Engineer: A phenylalanine at the end of a helix marks this site on a Roseiflexus polymerase nucleotidyl transferase domain-containing protein. The binder is a nanobody, and both chains are numbered sequentially, without an antibody scheme.

Target: MADADGPGAGAPLRVPQGMTPEQFRSFASAVRNGAGHLGSDIRVQGSRTAGTARPDSDIDIAIRVSPERFNQLIRERFGTPNPGSAKEHTMLHALEERFGYPVDISVIREGGPFDRGPWVPLPNE

Starting nanobody: QVQLVESGGGLVQAGGSLRLSCAASGSISFFSPYGWYRQAPGKQRELVAAITSSGRTTYADSVKGRFTLSRDNAKNTVYLQMNSLKPEDTAVYYCNVEGSADYWGQGTQVTVSS

The predicted pose of the binder on its target:
């Protein structure tokens, strides 16, 4: 397993690299307010949970949903102009301005190729 | 109906290269990950590579080091650069929003001759 062999291979950070616990709770609240309607199983993945982030690295958010919910969300967004894409873009921009990092959000399906570690849960609240 | 259009397939000799494109018509959420899949005759469709909106990628072991997936969000287009092609890569290639069951197109044929 690749994480057994070097720096950044260990357990994921419980607070993303570059944030205080207080900043992380504020960040989590903002993400859930803006994107919690997509799903409740929200995770931080990527370099900021692995401890390998550069100062300018994105913070990667994954909203994990069932395969059935995934297909539903895709139908809602492909079959019409995506009425939330401007809102989604505005939300990501506001998060970046407030917290100082680019924020990326992906909806992923349970059992899919991105349903993998390392990750930490986004706090509830 | 979703309109994902694959292109770039063709006939190439072993060791050659091809670049596949997947273009989405209309507006889609940039939160959605995309994947390339392939299906050879008589075989199940398999994931080749996938990419998130942030650019995180994953590759099947059989293509690592030879295929590179990239995404141009401004053009709503995903590219699969396939280098060092082998006859085993012969298949119809499909792009899809992370394997969504509802949105398979016609695909693009890749044939690698020895």
């Amino acid at each position: 397993m690749a994480d057994a062999d070097g720096p950044g291979a260990g357990a994921p950070l419980r607070v993303p690299q570059g944030m205080t616990p207080e900043q992380f709770r504020s960040f989590a609240s903002a993400v859930r307010n803006g994107a919690g309607h997509l799903g409740s199983d929200i995770r931080v993945q990527g370099s900021r949970t692995a401890g390998t982030a550069r100062p300018d690295s994105d913070i990667d958010i994954a909203i994990r949903v069932s395969p059935e919910r995934f297909n539903q969300l895709i139908r809602e967004r492909f079959g019409t102009p995506n009425p939330g894409s401007a809102k989604e873009h505005t939300m990501l921009h506001a998060l970046e301005e407030r917290f100082g990092y680019p924020v990326d959000i992906s909806v992923i399906r349970e059992g899919g190729p991105f349903d993998r570690g390392p990750w930490v849960p986004l706090p509830n609240e | 109906q979703v309109q994902l259009v694959e292109s770039g397939g063709g006939l190439v000799q072993a060791g050659g290269s091809l670049r596949l494109s997947c273009a989405a018509s209309g507006s889609i959420s940039f939160f959605s990950p995309y994947g390339w899949y392939r299906q050879a005759p008589g075989k199940q469709r398999e994931l080749v590579a996938a990419i998130t909106s942030s650019g995180r990628t994953t590759y099947a072991d059989s293509v690592k080091g030879r295929f590179t997936l990239s995404r141009d969000n401004a053009k709503n287009t995903v590219y699969l650069q396939m280098n060092s092609l082998k006859p085993e890569d012969t298949a119809v290639y499909y792009c899809n929003v992370e394997g969504s069951a509802d949105y398979w197109g016609q695909g693009t044929q890749v044939t690698v001759s020895s």

Analyst: That is the target's Phe78, which the nanobody's Val2, Ile28, Val97 and Tyr103 rest against. Every structure and outcome here is computed, not measured.

Engineer: My claim for the first step is that S100E binds better than the starting template. Agree or disagree?

Analyst: Disagree; it is predicted to bind worse. Ser100 in CDR3 hydrogen-bonds to the target's Asn71. Glutamate is longer and charged, and may not fit that arrangement, but the variant has no reliable pose to inspect.

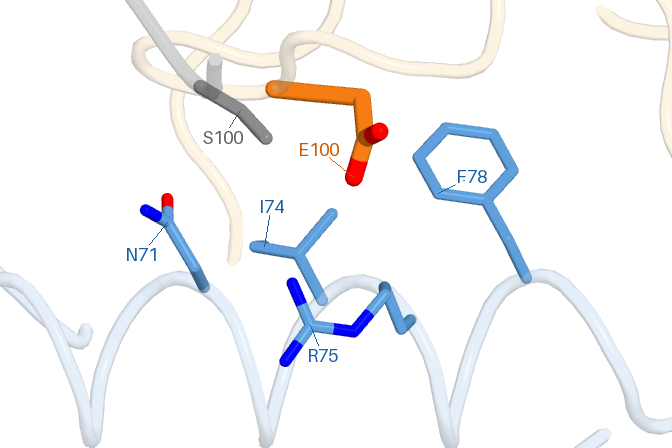
S100E beside target Asn71 and Arg75, with the old side chain gray, the new one orange and target residues blue. The close-ups each come from a single predicted structure, whose polar contacts are dashed; the text follows the consensus of the predictions, so the two can differ.

Engineer: Rate A50W as a change to binding.

Analyst: Harmful, by prediction. Ala50 in CDR2 lies against the target's Phe114. The variant's placement is uncertain, but tryptophan plausibly crowds a space that suits a methyl group.

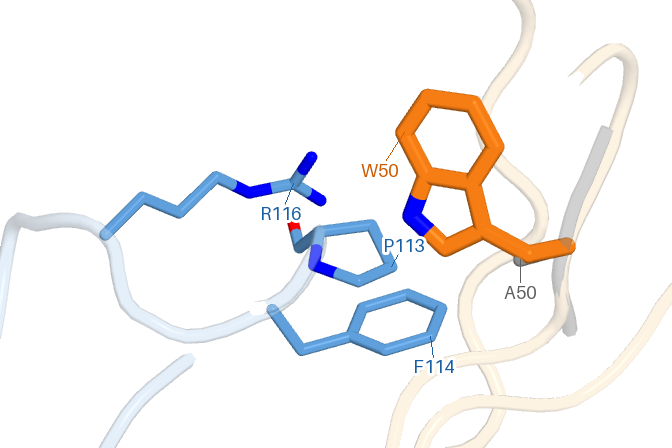
A50W overlaid on the template's pose, near target Pro113 and Phe114.

Engineer: How does S27T/F30M/Y103R look?

Analyst: Poor; modelled binding deteriorates. In CDR1, Ser27 only grazes the target, while Phe30 covers its Glu88, His89 and Leu92. Tyr103 in CDR3 meets the target's Ile74, Arg75 and Phe78, so arginine there could bring like charges together. No dependable pose emerges, and the edits cannot be separated.

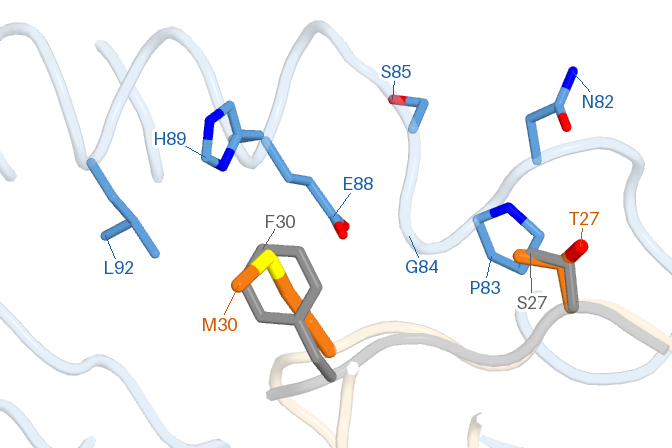
S27T and F30M near target Ser85, Glu88, His89 and Leu92.

Engineer: Is I51Y likely to strengthen binding?

Analyst: No, it is predicted to weaken it greatly. Ile51 scarcely reaches the target's Phe114, so contacts don't explain this, and the variant's pose is unresolved. This residue usually faces a nanobody's core, where tyrosine might distort CDR2.

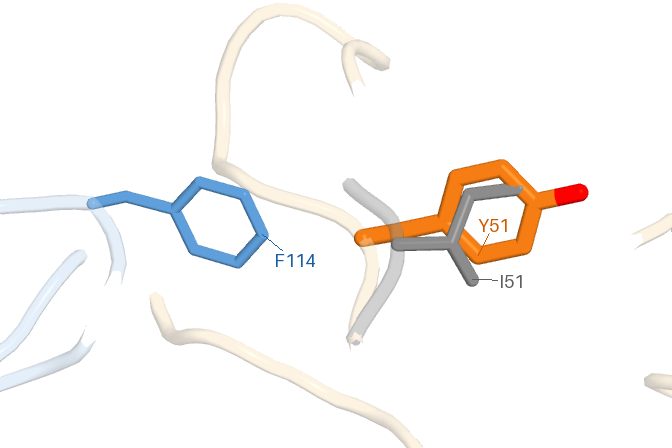
I51Y overlaid on the template's pose, near target Phe114.

Engineer: Can I order I28V/F31N/R56S without worrying about losing binding?

Analyst: No, expect a drop. Ile28 touches the target's Phe78, and Arg56 in CDR2 hydrogen-bonds to its Gln45. Phe31 in CDR1 fills a patch including target Leu38, Leu92 and Ile105, with a backbone bond to Val107. Polar asparagine seems ill suited there, but with combined edits and no trustworthy pose, that is conjecture.

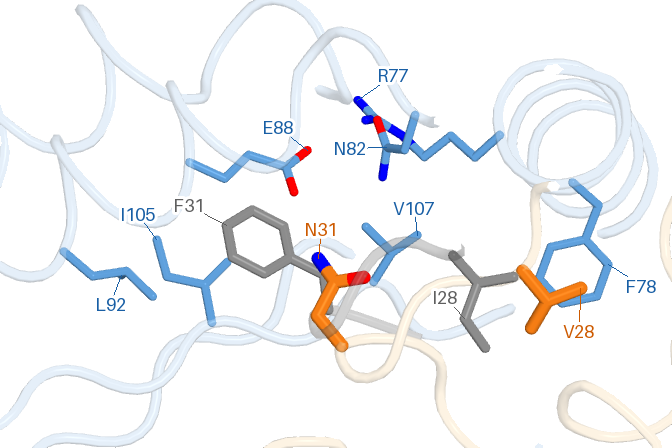
F31N and I28V overlaid on the template's pose, near target Phe78, Leu92 and Ile105.

Engineer: Suppose I claim S54K beats the template.

Analyst: I agree; it is predicted to bind better. Ser54 in CDR2 simply rests on the target's Asp104. Lysine keeps that contact, forms a salt bridge with target Glu96 and hydrogen-bonds to the backbone of Val103. Its reach and positive charge appear to suit this acidic area. S54K joins the template.

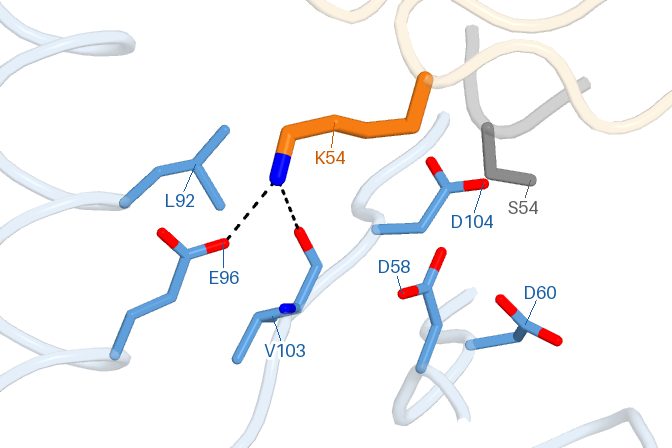
S54K with target Glu96, Val103 and Asp104.

Engineer: What rating does Y103F get?

Analyst: Neutral, according to the prediction. Either ring lies on the target's Ile74 and Arg75, and phenylalanine also reaches its Phe78, while the nanobody's Leu4 loses that residue. The hydroxyl seems dispensable, but the template keeps Tyr103.

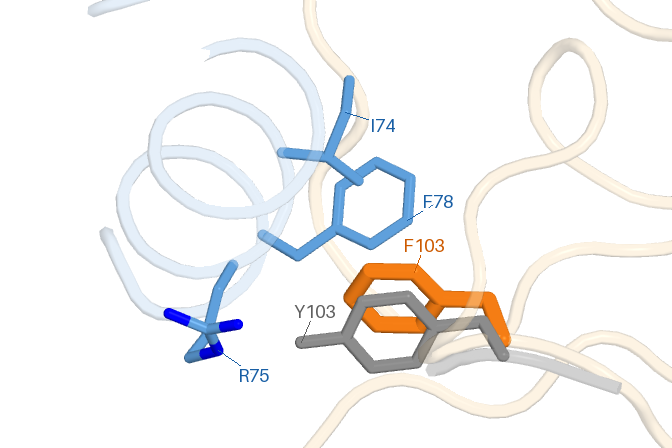
Y103F against target Ile74, Arg75 and Phe78.

Engineer: How do things look with F31Y/P33Q/E98V?

Analyst: Very poor; computed binding falls sharply. Phe31 gains a hydroxyl in a largely hydrophobic patch, Pro33 in CDR1 is replaced beside the target's Phe114, and Glu98 in CDR3 gives up the charge that pairs with target Arg109. The variant settles into no convincing pose, and no single edit can be blamed.

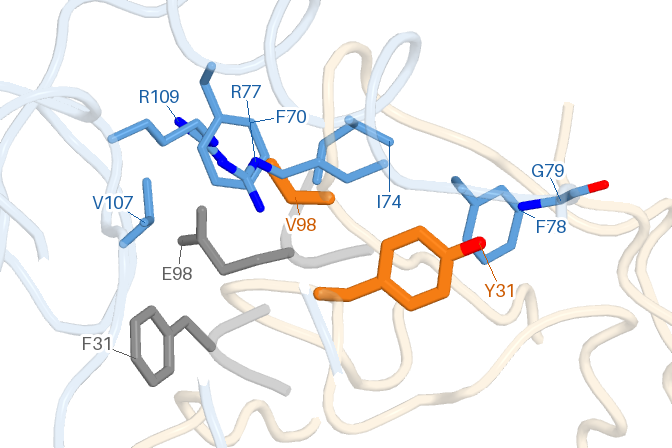
F31Y and E98V overlaid on the template's pose, near target Phe70, Val107 and Arg109.

Engineer: Is S29F/F30I/T58I likely to bind more strongly?

Analyst: Yes, that is the prediction. Ser29 in CDR1 touches the target's Arg77 and hydrogen-bonds to its Glu88; phenylalanine trades that bond for packing across target Leu38, Arg77, Phe78 and Val107. Ile30 retains only the contact with target His89. In CDR2, Ile58 covers target Phe114 and Arg116, where threonine meets Pro113 and Phe114. Added hydrophobic burial may explain the gain, though the credit is shared. All three carry forward.

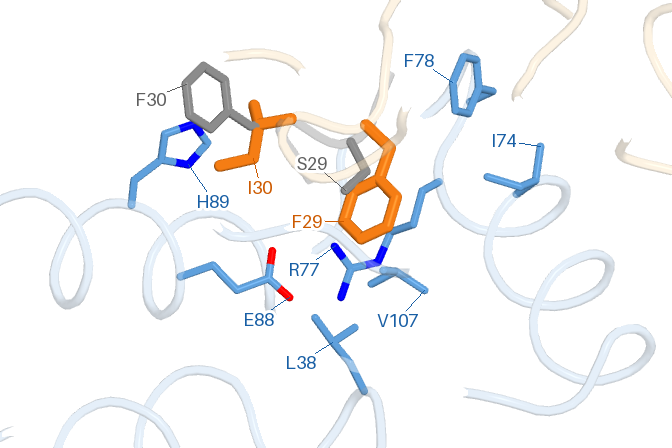
S29F and F30I near target Leu38, Arg77, Phe78 and His89.

Engineer: Is F31L/S32N/E98V safe to order, as far as binding goes?

Analyst: Yes, binding is expected to improve. Leu31 drops the contact with target Leu38 but keeps Ile105 and the backbone bond to Val107. Asn32 in CDR1 lacks serine's contact with target Phe78. Val98 gives up the salt bridge to target Arg109 and stays on Pro113 and Phe114. Those losses don't explain a gain, but the nanobody's Val2 acquires a backbone bond to target Phe78 and Leu4 returns to its ring, suggesting a better seating. The template takes all three, so E98V is tolerable in this company.

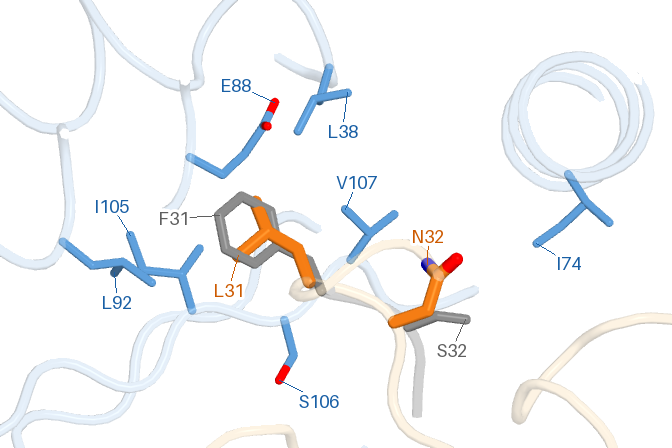
F31L and S32N near target Ile74, Glu88, Ile105 and Val107.

Engineer: I claim I30F/L31W/R56G is the better binder. Agree?

Analyst: Disagree; it is predicted to be far worse. Phe30 reaches the target's Leu92 but loses Ser85, and Trp31 spreads onto target Leu38 and Met91 and hydrogen-bonds to Glu88. Gly56 forfeits arginine's contacts with target Gln45 and Asp60, and Lys54 loses its bond to target Val103. A loosened CDR2 could outweigh the extra packing, but nothing isolates that.

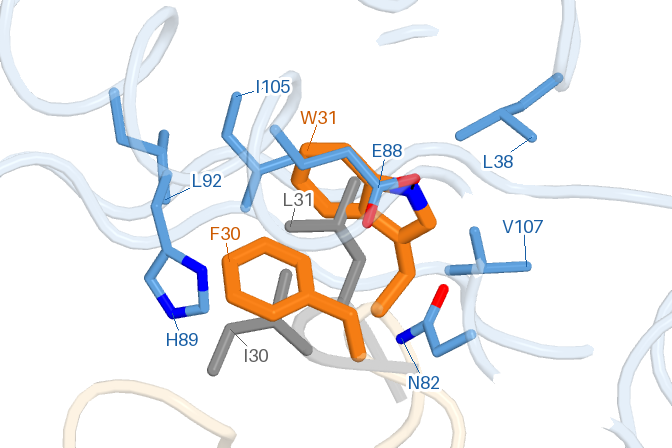
L31W and I30F near target Leu38, Glu88, Leu92 and Ile105.

Engineer: Rate V98W.

Analyst: Very harmful, in the prediction. Val98 sits on the target's Pro113 and Phe114, and with tryptophan the pose becomes unreliable. Both glutamate and valine fit here, so the large ring probably lacks room.

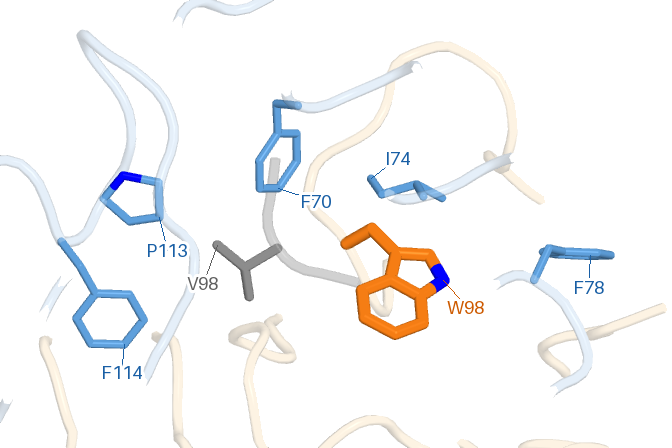
V98W near target Phe70, Pro113 and Phe114.

Engineer: How does A101D look for binding?

Analyst: Promising: modelled binding improves. Ala101 in CDR3 only brushes the target's Asn71, whereas aspartate forms a salt bridge with its Arg109. That likely helps by restoring the acidic partner removed with Glu98. A101D enters the template.

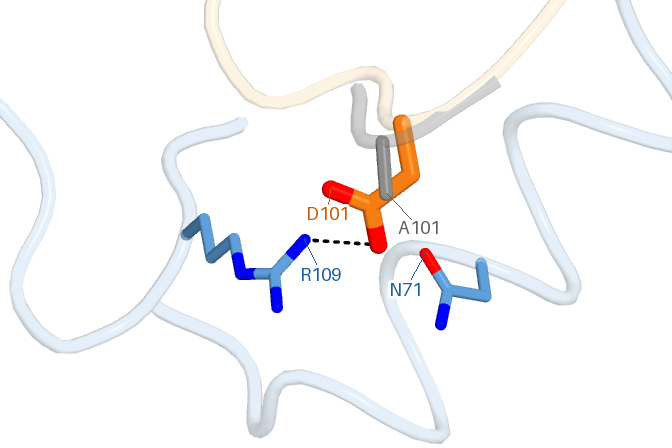
A101D with target Asn71 and Arg109.

Engineer: Would F29W strengthen binding?

Analyst: No, it is expected to weaken it. Phe29 contacts the target's Arg77 and Phe78, but tryptophan keeps only Arg77. The larger ring apparently cannot sit the same way.

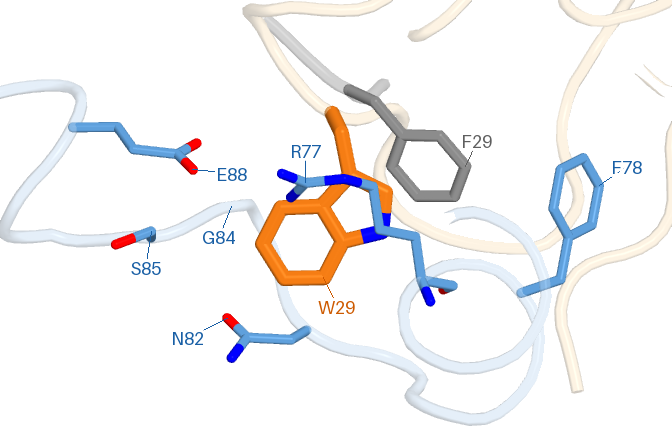
F29W near target Arg77 and Phe78.

Engineer: Can I order G55T/S100K/D101P without risking binding?

Analyst: No, a large loss is predicted. Thr55 in CDR2 adds hydrogen bonds to the target's Asp58 and Asp104, where glycine hardly makes contact. But Pro101 removes the salt bridge to target Arg109, and Lys100 replaces a loosely touching serine with a positive charge near that arginine. Turning attraction into repulsion is a plausible cause, though the edits come together.

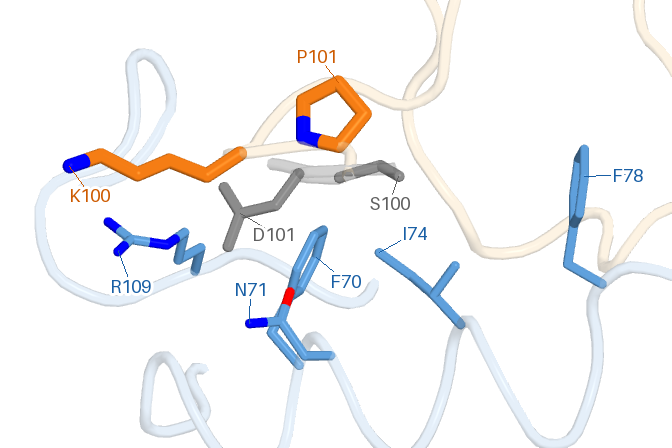
S100K and D101P near target Asn71 and Arg109.

Engineer: My claim is that L31F/N32S/V98L outbinds the template.

Analyst: I disagree; computed binding is much worse. Phe31 exchanges the target's Leu92 for Leu38 and Met91, and Leu98 touches the same target residues as valine. In this template Asn32 hydrogen-bonds to target Arg77, and serine loses that bond. This may matter, but the other edits could contribute.

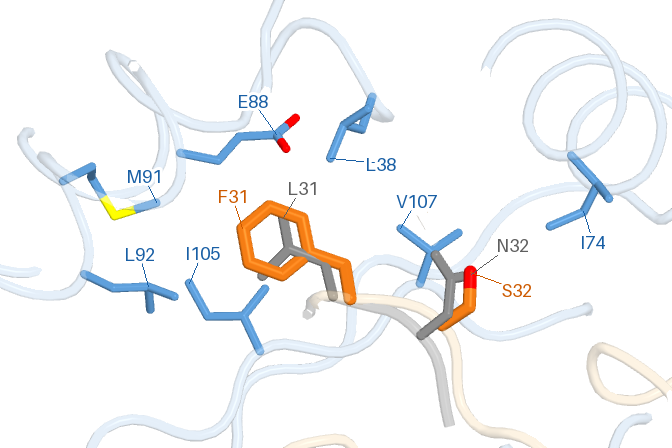
L31F and N32S near target Leu38, Met91, Leu92 and Ile105.

Engineer: How would you rate N32G?

Analyst: Strongly harmful, as modelled. Glycine removes the bond to the target's Arg77. Further away, the nanobody's Lys54 loses its hydrogen bonds to target Val103 and Asp104, and Arg56 its bond to target Gln45. This lone edit suggests that Asn32 helps hold the whole arrangement, perhaps also by restraining CDR1.

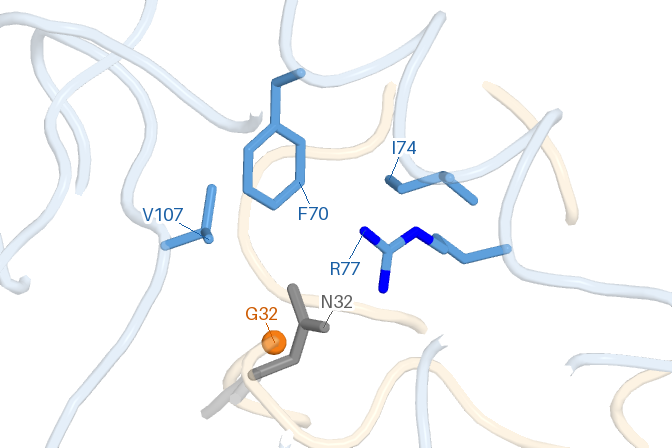
N32G near target Ile74, Arg77 and Val107.

Engineer: Which design is best overall?

Analyst: The template from step 13, carrying S29F/F30I/F31L/S32N/S54K/T58I/E98V/A101D. It is predicted to bind far better than the start, with a confidently modelled interface.

Final nanobody: QVQLVESGGGLVQAGGSLRLSCAASGSIFILNPYGWYRQAPGKQRELVAAITSKGRTIYADSVKGRFTLSRDNAKNTVYLQMNSLKPEDTAVYYCNVVGSDDYWGQGTQVTVSS

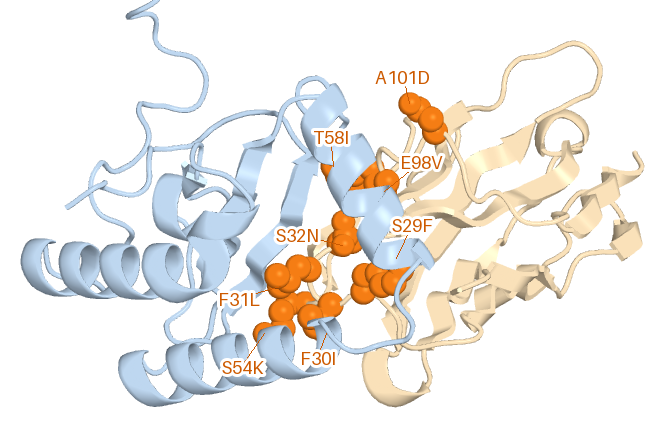
The whole final complex, with the target pale blue, the nanobody pale orange and side chains that differ from the start as orange spheres.

Engineer: So what does this target want from a binder?

Analyst: The predictions favor well-fitted hydrophobic side chains on three patches. The target's Phe78 takes the nanobody's Val2, Leu4, Phe29, Val97 and a ring at 103. Target Leu92 and Ile105 take Ile30 and Leu31, whose backbone pairs with target Val107. Target Pro113 and Phe114 take compact residues such as Pro33, Ala50, Ile58 and Val98.

Around these, they favor matched polar partners: nanobody Lys54 for target Glu96, Asp101 for target Arg109, Asn32 for target Arg77 and, less certainly, Arg56 for target Gln45 and Asp60. They disfavor tryptophan at nanobody positions 29, 50 and 98, tyrosine at 51, glycine at 32, glutamate at 100 and probably positive charge beside the target's Arg109.